Client: The target is BgtE-5665 from Blumeria: MKTFQIASIVAVLSFLKPIVAKKLFYCGPAEVSVEHVDSVAKYLWTHKIWTYQSDHEGAFPHYYGESDYGELRKFPLLPSGFVWTFGSFNHYVVSNEKGDYIKLYYVGTDGTVECDIPRD

The starting nanobody, numbered sequentially along its chain, is: QVKLQQSGGGLVQPGGSLRLSCAASESVSNIVTRGWYRQAPGNQRELVATITSKGREIYADSVKGRFTISRDNAKNTVYLQMNNLEPGDTAVYYCNLTAKVNDPDQDDYWGQGTQVTVSS

Computed backbone of the complex, before any changes:
């Protein structure tokens, strides 16, 4: 009856984290969530390096280099909010393990551009 | 542009050894990683081993303890020593060089591949 369906809907909604109003910004032609950028920046450090293969660029997370913020790694970002696991991408994140270095890039036809992530 | 010349490979019995070499046609500045990938028919290309510009070595779990990556920077060459080879190591092996030619971009260079066949 309706009561068990209502409880099931509430359980599903309760399991979904409340969506704070997304802070959106343009990075190239796509709208991107600040929260998604930060999520990918952390995600790429919780997974084994070189786990996901790409067609042309080896595997991700990919070693990016060393910095004053320590080791940097690169991982593709999908503006849709899904986590990349294969296929093409036009955006990627570079981050350190502590999370105090996070950059977002767009790969355009005229080269790669760093996008300004809005911060408070 | 930079060409990667691969050598080594061939047919070997189980338990045998091979050494792969990959020489870059010229010195490459801003190298991020050099490494080896492999692809068996019907499978996705997978990481075998990489070495970072700081000399850190990273191996796929399936080859740890059996394979060793090394480099000779004076010769622009990366090596893969493969010991205790198993039939599951049968694949085309590709060397890879990743460098920051156009910061923030990383460019990937790939060798032509060499067949390694492990069979009795």
């Amino acid at each position: 009856m309706k009561t068990f369906q209502i409880a099931s809907i509430v359980a599903v909604l309760s399991f979904l984290k409340p969506i704070v109003a997304k802070k959106l910004f343009y990075c190239g032609p796509a709208e991107v969530s600040v929260e998604h950028v930060d999520s990918v920046a952390k995600y790429l450090w919780t997974h084994k390096i070189w786990t996901y293969q790409s067609d042309h660029e080896g595997a991700f997370p990919h070693y990016y280099g060393e910095s004053d913020y320590g080791e940097l790694r690169k991982f593709p970002l999908l503006p849709s909010g899904f986590v990349w696991t294969f296929g093409s991408f036009n955006h990627y994140v570079v981050s350190n393990e502590k999370g105090d270095y996070i950059k977002l890039y767009y790969v355009g036809t005229d080269g790669t551009v760093e996008c300004d992530i809005p911060r408070d | 542009q930079v060409k990667l010349q691969q050598s080594g490979g061939g047919l070997v019995q189980p338990g045998g050894s091979l050494r792969l070499s990959c020489a870059a046609s010229e010195s490459v500045s801003n190298i991020v990683t050099r490494g080896w990938y492999r692809q068996a028919p019907g499978n996705q290309r997978e990481l075998v081993a990489t070495i970072t510009s700081k000399g850190r070595e990273i191996y796929a779990d399936s080859v740890k303890g059996r394979f060793t990556i090394s480099r000779d920077n004076a010769k622009n060459t990366v090596y893969l020593q493969m010991n205790n080879l198993e039939p599951g190591d049968t694949a085309v092996y590709y060397c890879n060089l990743t460098a920051k030619v156009n910061d923030p971009d990383q460019d990937d260079y790939w060798g032509q591949g060499t067949q390694v066949t492990v069979s009795s």

Consultant: Every structure and outcome here comes from computational prediction, with nothing measured in a laboratory.

Client: What happens with T33Y+T50W+S53M+D103K in the nanobody?

Consultant: This mutant ranks far lower than the start and cannot be placed reliably on the target. Originally, T33 in CDR1 and T50 in CDR2 both lie against target W50, while binder S53 and D103 only graze the surface. Two large rings may overcrowd that tryptophan, though the four replacements cannot be judged separately.

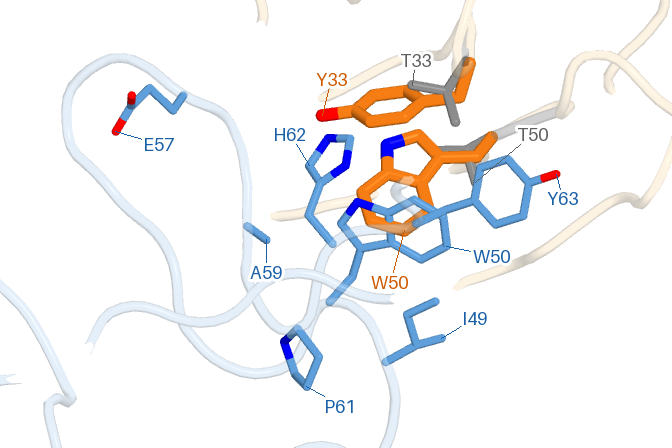
T33Y and T50W are overlaid on the earlier pose near target W50, H62 and Y63, with old side chains gray, new ones orange and target residues blue. Each close-up shows one of several predicted models, with close polar atoms joined by dashes; the text goes by what most predictions agree on, which may be fewer bonds.

Client: How does I58Y in CDR2 fare?

Consultant: It is predicted to bind far more tightly and becomes the incumbent, the design on which the next replacements are made. Isoleucine and tyrosine both rest against target I49 and W50. Since the partners are the same, I infer that a broad aromatic ring covers this hydrophobic patch better than a branched chain.

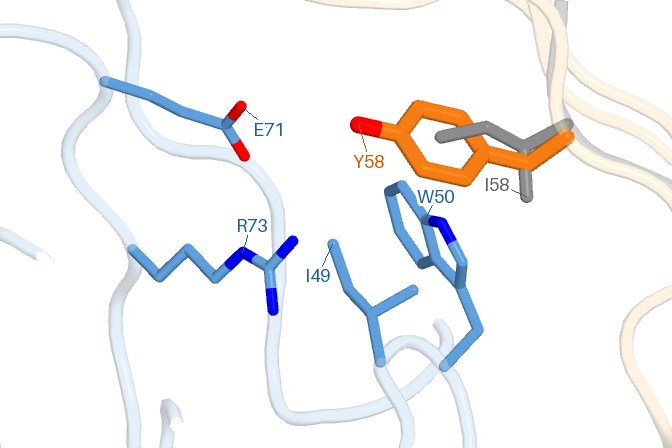
I58Y is shown with target I49, W50, E71 and R73.

Client: And Y58L at the same position?

Consultant: Leucine is predicted to be very damaging, so Y58 stays. It still reaches target I49 and W50, but like isoleucine it offers no flat ring, which suggests that hydrophobicity alone is insufficient here. Binder T33 also trades its contact with target W50 for one with H62.

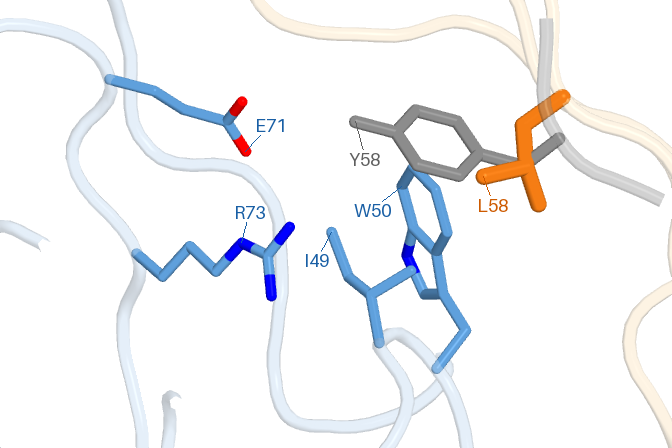
Y58L appears beside target I49 and W50.

Client: What about V32T+T98K+K100D+D108E?

Consultant: The mutant ranks far below the incumbent, with no dependable binding geometry. In the incumbent, V32 of CDR1 lies against target Y63 and Y64, while T98, K100 and D108 of CDR3 meet target H62, Y64 and E57 respectively. Adding polarity and rearranging charges along this largely aromatic stretch may be costly, but no single replacement can be blamed.

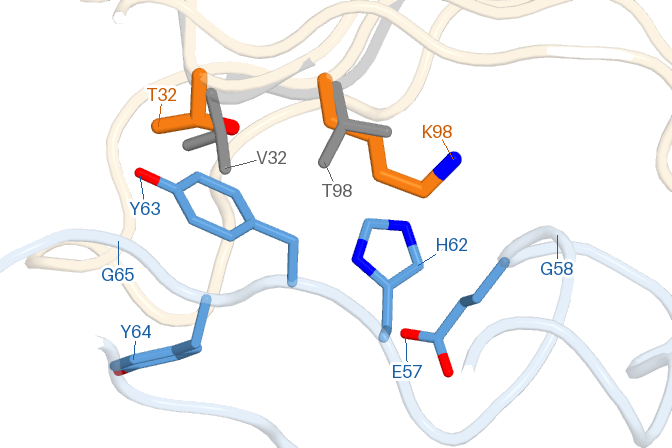
V32T and T98K are superimposed on the earlier pose, near target H62, Y63 and Y64.

Client: What does T50L do in CDR2?

Consultant: Predicted binding is much weaker. Leucine touches target W50 just as threonine does, while binder T33 loses its contact with that ring. Leucine is larger and has no hydroxyl, so this spot may need a small, somewhat polar side chain. That would also fit the earlier mutant containing T50W.

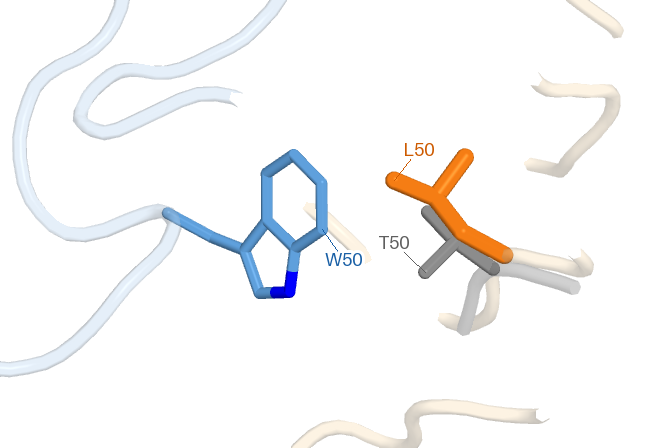
The binder's T50L is drawn against the target's W50.

Client: How does K54R+R56H+Y58W+D105N compare?

Consultant: It ranks far lower. Binder R54 gains a salt bridge to target E66, and binder N105 keeps a hydrogen bond to target T112. However, histidine at 56 gives up the salt bridge to target E71, and tryptophan at 58 meets target W50 without I49. Either loss could matter, but they arrive together.

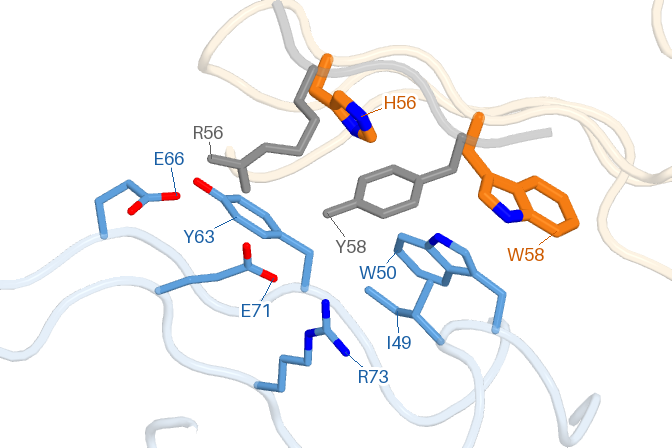
Y58W and R56H are shown among target I49, W50, E66 and E71.

Client: What is the effect of P104Y in CDR3?

Consultant: It is predicted to be tolerated, with no real gain, so the incumbent keeps proline. Tyrosine preserves the packing against target Y105 and T112 and the backbone hydrogen bond to target Y64, and adds one to target Y92. Meanwhile, binder K100 loses its hold on Y64, so gains and losses may cancel.

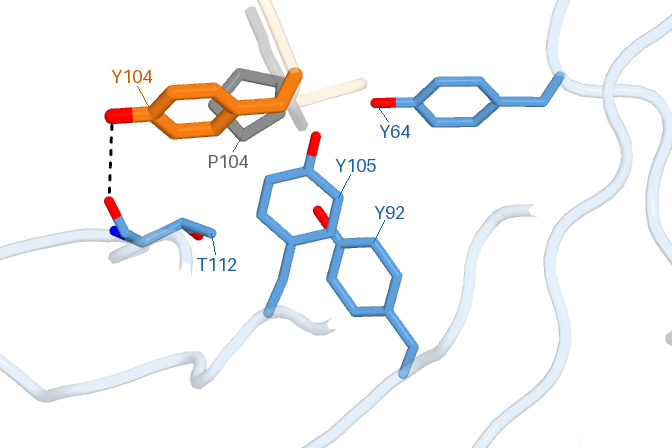
P104Y is pictured with target Y64, Y92, Y105 and T112.

Client: And T33N+S53T+D103G+D108S?

Consultant: The ranking is about level, and these are not carried forward. Asparagine at 33 only brushes the target rings that threonine rests on, and binder positions 53 and 103 lose marginal contacts. Serine at 108 removes a negative charge close to target E57, while binder K100 again parts from target Y64. Reduced repulsion may offset looser packing, or each effect may simply be small.

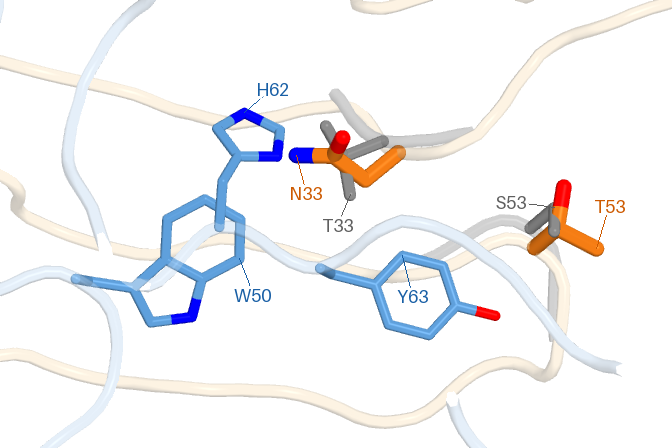
T33N and S53T are displayed with target W50, H62 and Y63.

Client: Where does V32F in CDR1 land?

Consultant: It ranks far lower than the incumbent. Phenylalanine keeps valine's partners, target Y63 and Y64, and also reaches G65. Binder K100 separates from Y64, but that happens in tolerated mutants too, so the contacts do not readily explain the drop. The ring may be too bulky for the loops to sit well against this strand.

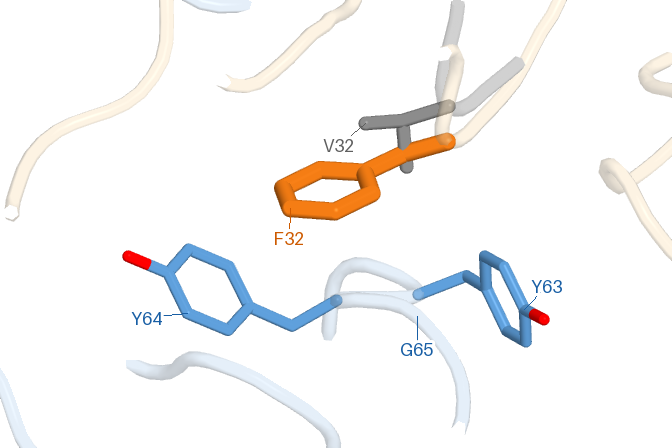
V32F is seen alongside target Y63, Y64 and G65.

Client: What comes of T52F in CDR2?

Consultant: It is predicted to be severely damaging. Threonine sits against target Y63, whereas the mutant has no trustworthy placement from which to read contacts. A plausible inference is that a rigid phenyl ring does not fit the space beside that tyrosine.

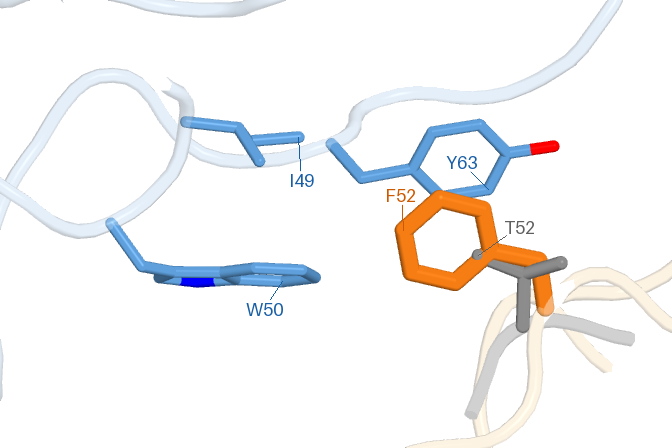
T52F is laid onto the earlier pose beside target I49, W50 and Y63.

Client: How about T98Y in CDR3?

Consultant: This one is predicted to be neutral, and the incumbent is unchanged. Either side chain leans on target H62, so there seems to be room for a ring but no reward. Binder Q106 exchanges packing on target Y64 for hydrogen bonds to target K74 and Y92, while binder P104 loses its backbone bond to Y64.

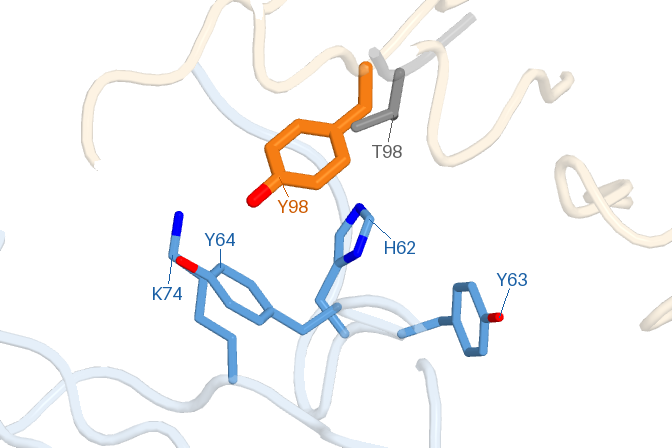
T98Y is shown near target H62, Y63, Y64 and K74.

Client: And S53F in CDR2?

Consultant: Predicted binding is essentially the same, so serine stays. It only skims target Y63, and phenylalanine finds no lasting partner. A large hydrophobic group presumably adds little when it has nothing to lie against.

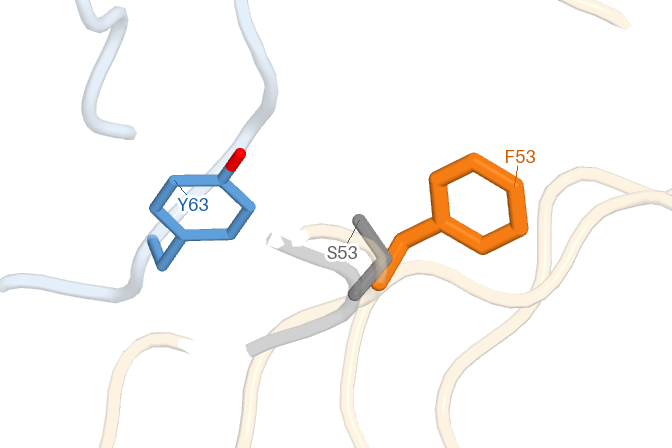
S53F is drawn with target Y63.

Client: What happens with T52I+T98I+K100L+Q106E?

Consultant: The mutant is predicted to bind much more weakly. Its contacts look reasonable: binder I52 meets target W50 and Y63, I98 meets target H62, and E106 forms a salt bridge with target K74. Yet target Y64 loses its hydrogen bonds from binder positions 100 and 104, along with packing from 106. A loosened CDR3 grip may be responsible, although the group cannot tell us about each member.

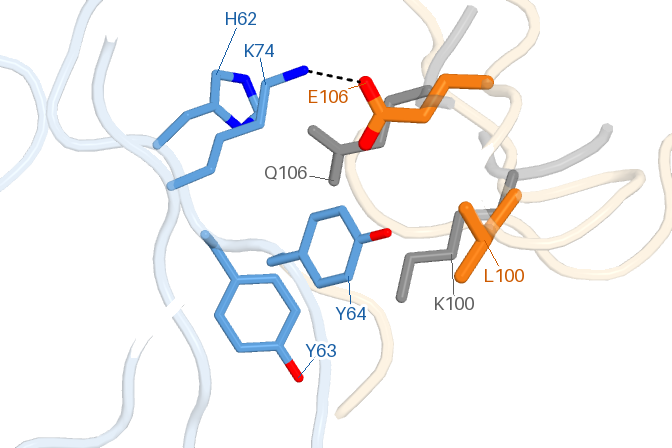
Q106E and K100L appear with target H62, Y63, Y64 and K74.

Client: How does T33L+S53T+R56Y+K100R do?

Consultant: It ranks lower, though less drastically. The new residues at 33, 53 and 100 keep the old contacts, but tyrosine at 56 loses the salt bridge to target E71, and binder T98 leaves target H62. Both mutants that remove binder R56 fall behind, which suggests that its positive charge is useful, although neither isolates it.

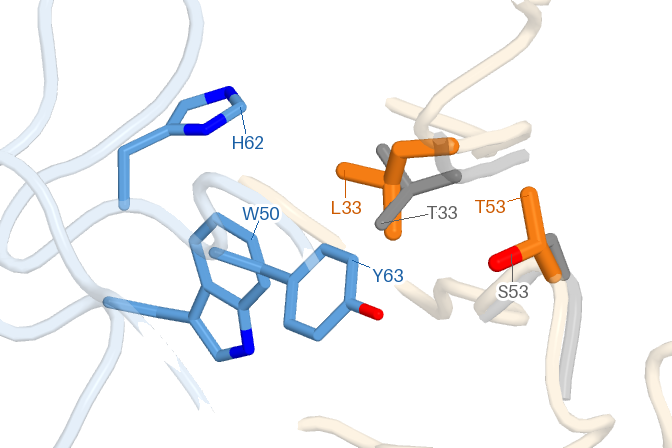
T33L and S53T are pictured near target W50, H62 and Y63.

Client: What about T52I alone?

Consultant: It is predicted to be advantageous and joins Y58 in the incumbent. Isoleucine lies against target Y63 as threonine does, keeping the branched shape while offering more hydrocarbon. That probably suits the ring without the bulk of phenylalanine. Framework residues Q44 and R45 also gain hydrogen bonds to the target backbone at Q53 and E57.

Binder T33 loses contact with target W50 here too, so that loss alone is a poor explanation for earlier setbacks. The drop in the group containing T52I probably comes from its companions or their combination.

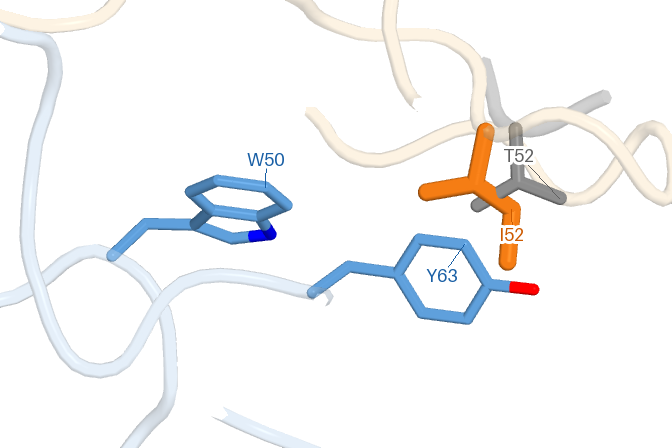
T52I is displayed beside target W50 and Y63.

Client: What does T33F in CDR1 do?

Consultant: It ranks far lower than the new incumbent and is set aside. Threonine touches target H62 and Y63, whereas phenylalanine touches W50 and H62. Binder V32 loses target Y64, and framework Y37 loses both its packing on target Q53 and its hydrogen bond to the backbone of target A59. The ring seems to fit at its neighbors' expense.

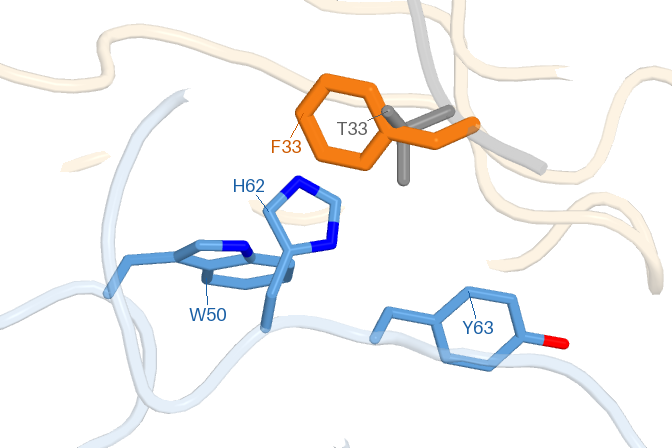
T33F is shown amid target W50, H62 and Y63.

Client: And T33F+R34M+T98N+A99V?

Consultant: This mutant is predicted to bind more tightly, and all four replacements are kept. F33 again lies against target W50 and H62, but now binder V32 and Y37 retain their contacts. Binder T50 gains a hydrogen bond to target W50, and Q106 gains one to the backbone of target Y64, while binder Q44, R45 and K100 each lose a bond to the target backbone.

Binder M34, N98 and V99 have no persistent target contact, and 98 gives up its packing on target H62. Since T33F alone is predicted to be so damaging, they may reshape the nanobody to accommodate the ring. Which of them matters is unresolved.

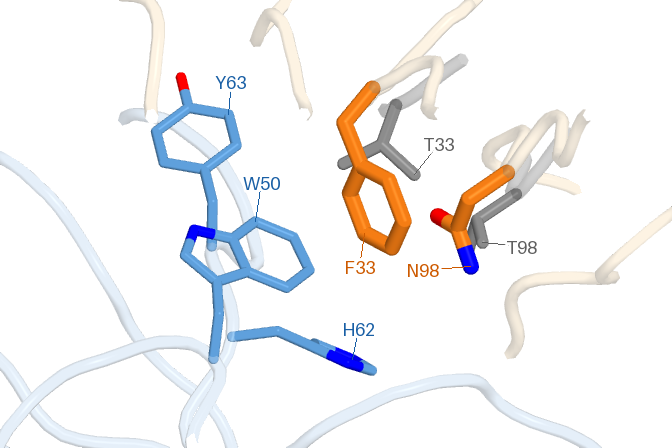
T33F and T98N are seen with target W50, H62 and Y63.

Client: Which design is best overall?

Consultant: The one carrying T33F+R34M+T52I+I58Y+T98N+A99V, which ranks far higher than the start and has a confidently predicted interface. Its sequence is: QVKLQQSGGGLVQPGGSLRLSCAASESVSNIVFMGWYRQAPGNQRELVATIISKGREYYADSVKGRFTISRDNAKNTVYLQMNNLEPGDTAVYYCNLNVKVNDPDQDDYWGQGTQVTVSS

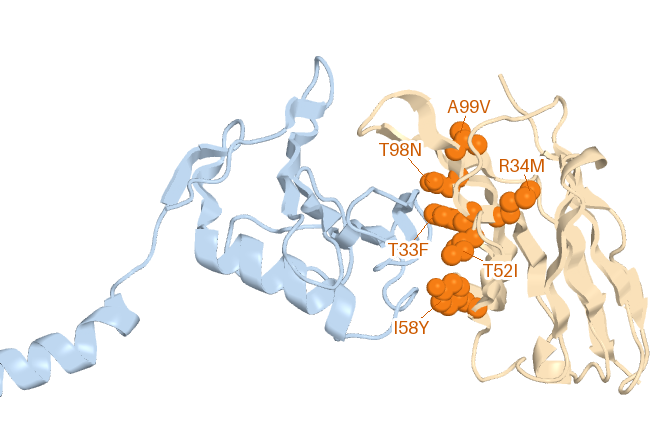
The whole final complex shows the target in pale blue and the binder in pale orange, with side chains that differ from the start as orange spheres.

Client: What does this target want from a binder?

Consultant: The predictions favor closely fitted packing around target I49 and W50 and along the strand from H62 to Y64. The clearest preferences on the binder are tyrosine at 58, isoleucine at 52, a small threonine at 50 and a compact valine at 32. Phenylalanine at 33 is favored only in the mutant that also changes 34, 98 and 99.

Around that core, the best model pairs binder K54 and R56 with the target's acidic E66 and E71 patch, and binder D61 with target K48. Framework Y37, L47 and W110 cover the target loop from W50 to A59, while CDR3 residues 104 to 106 hold target Y64 and T112. Most of these outer contacts are not tested singly.

The predictions argue against aliphatic residues at binder position 58, larger side chains at 50, phenylalanine at 32 or 52 and, less certainly, removing the charge at 56. Rings at 53, 98 or 104 are tolerated but bring no gain, so added bulk is favored only where it has both room and a surface to match.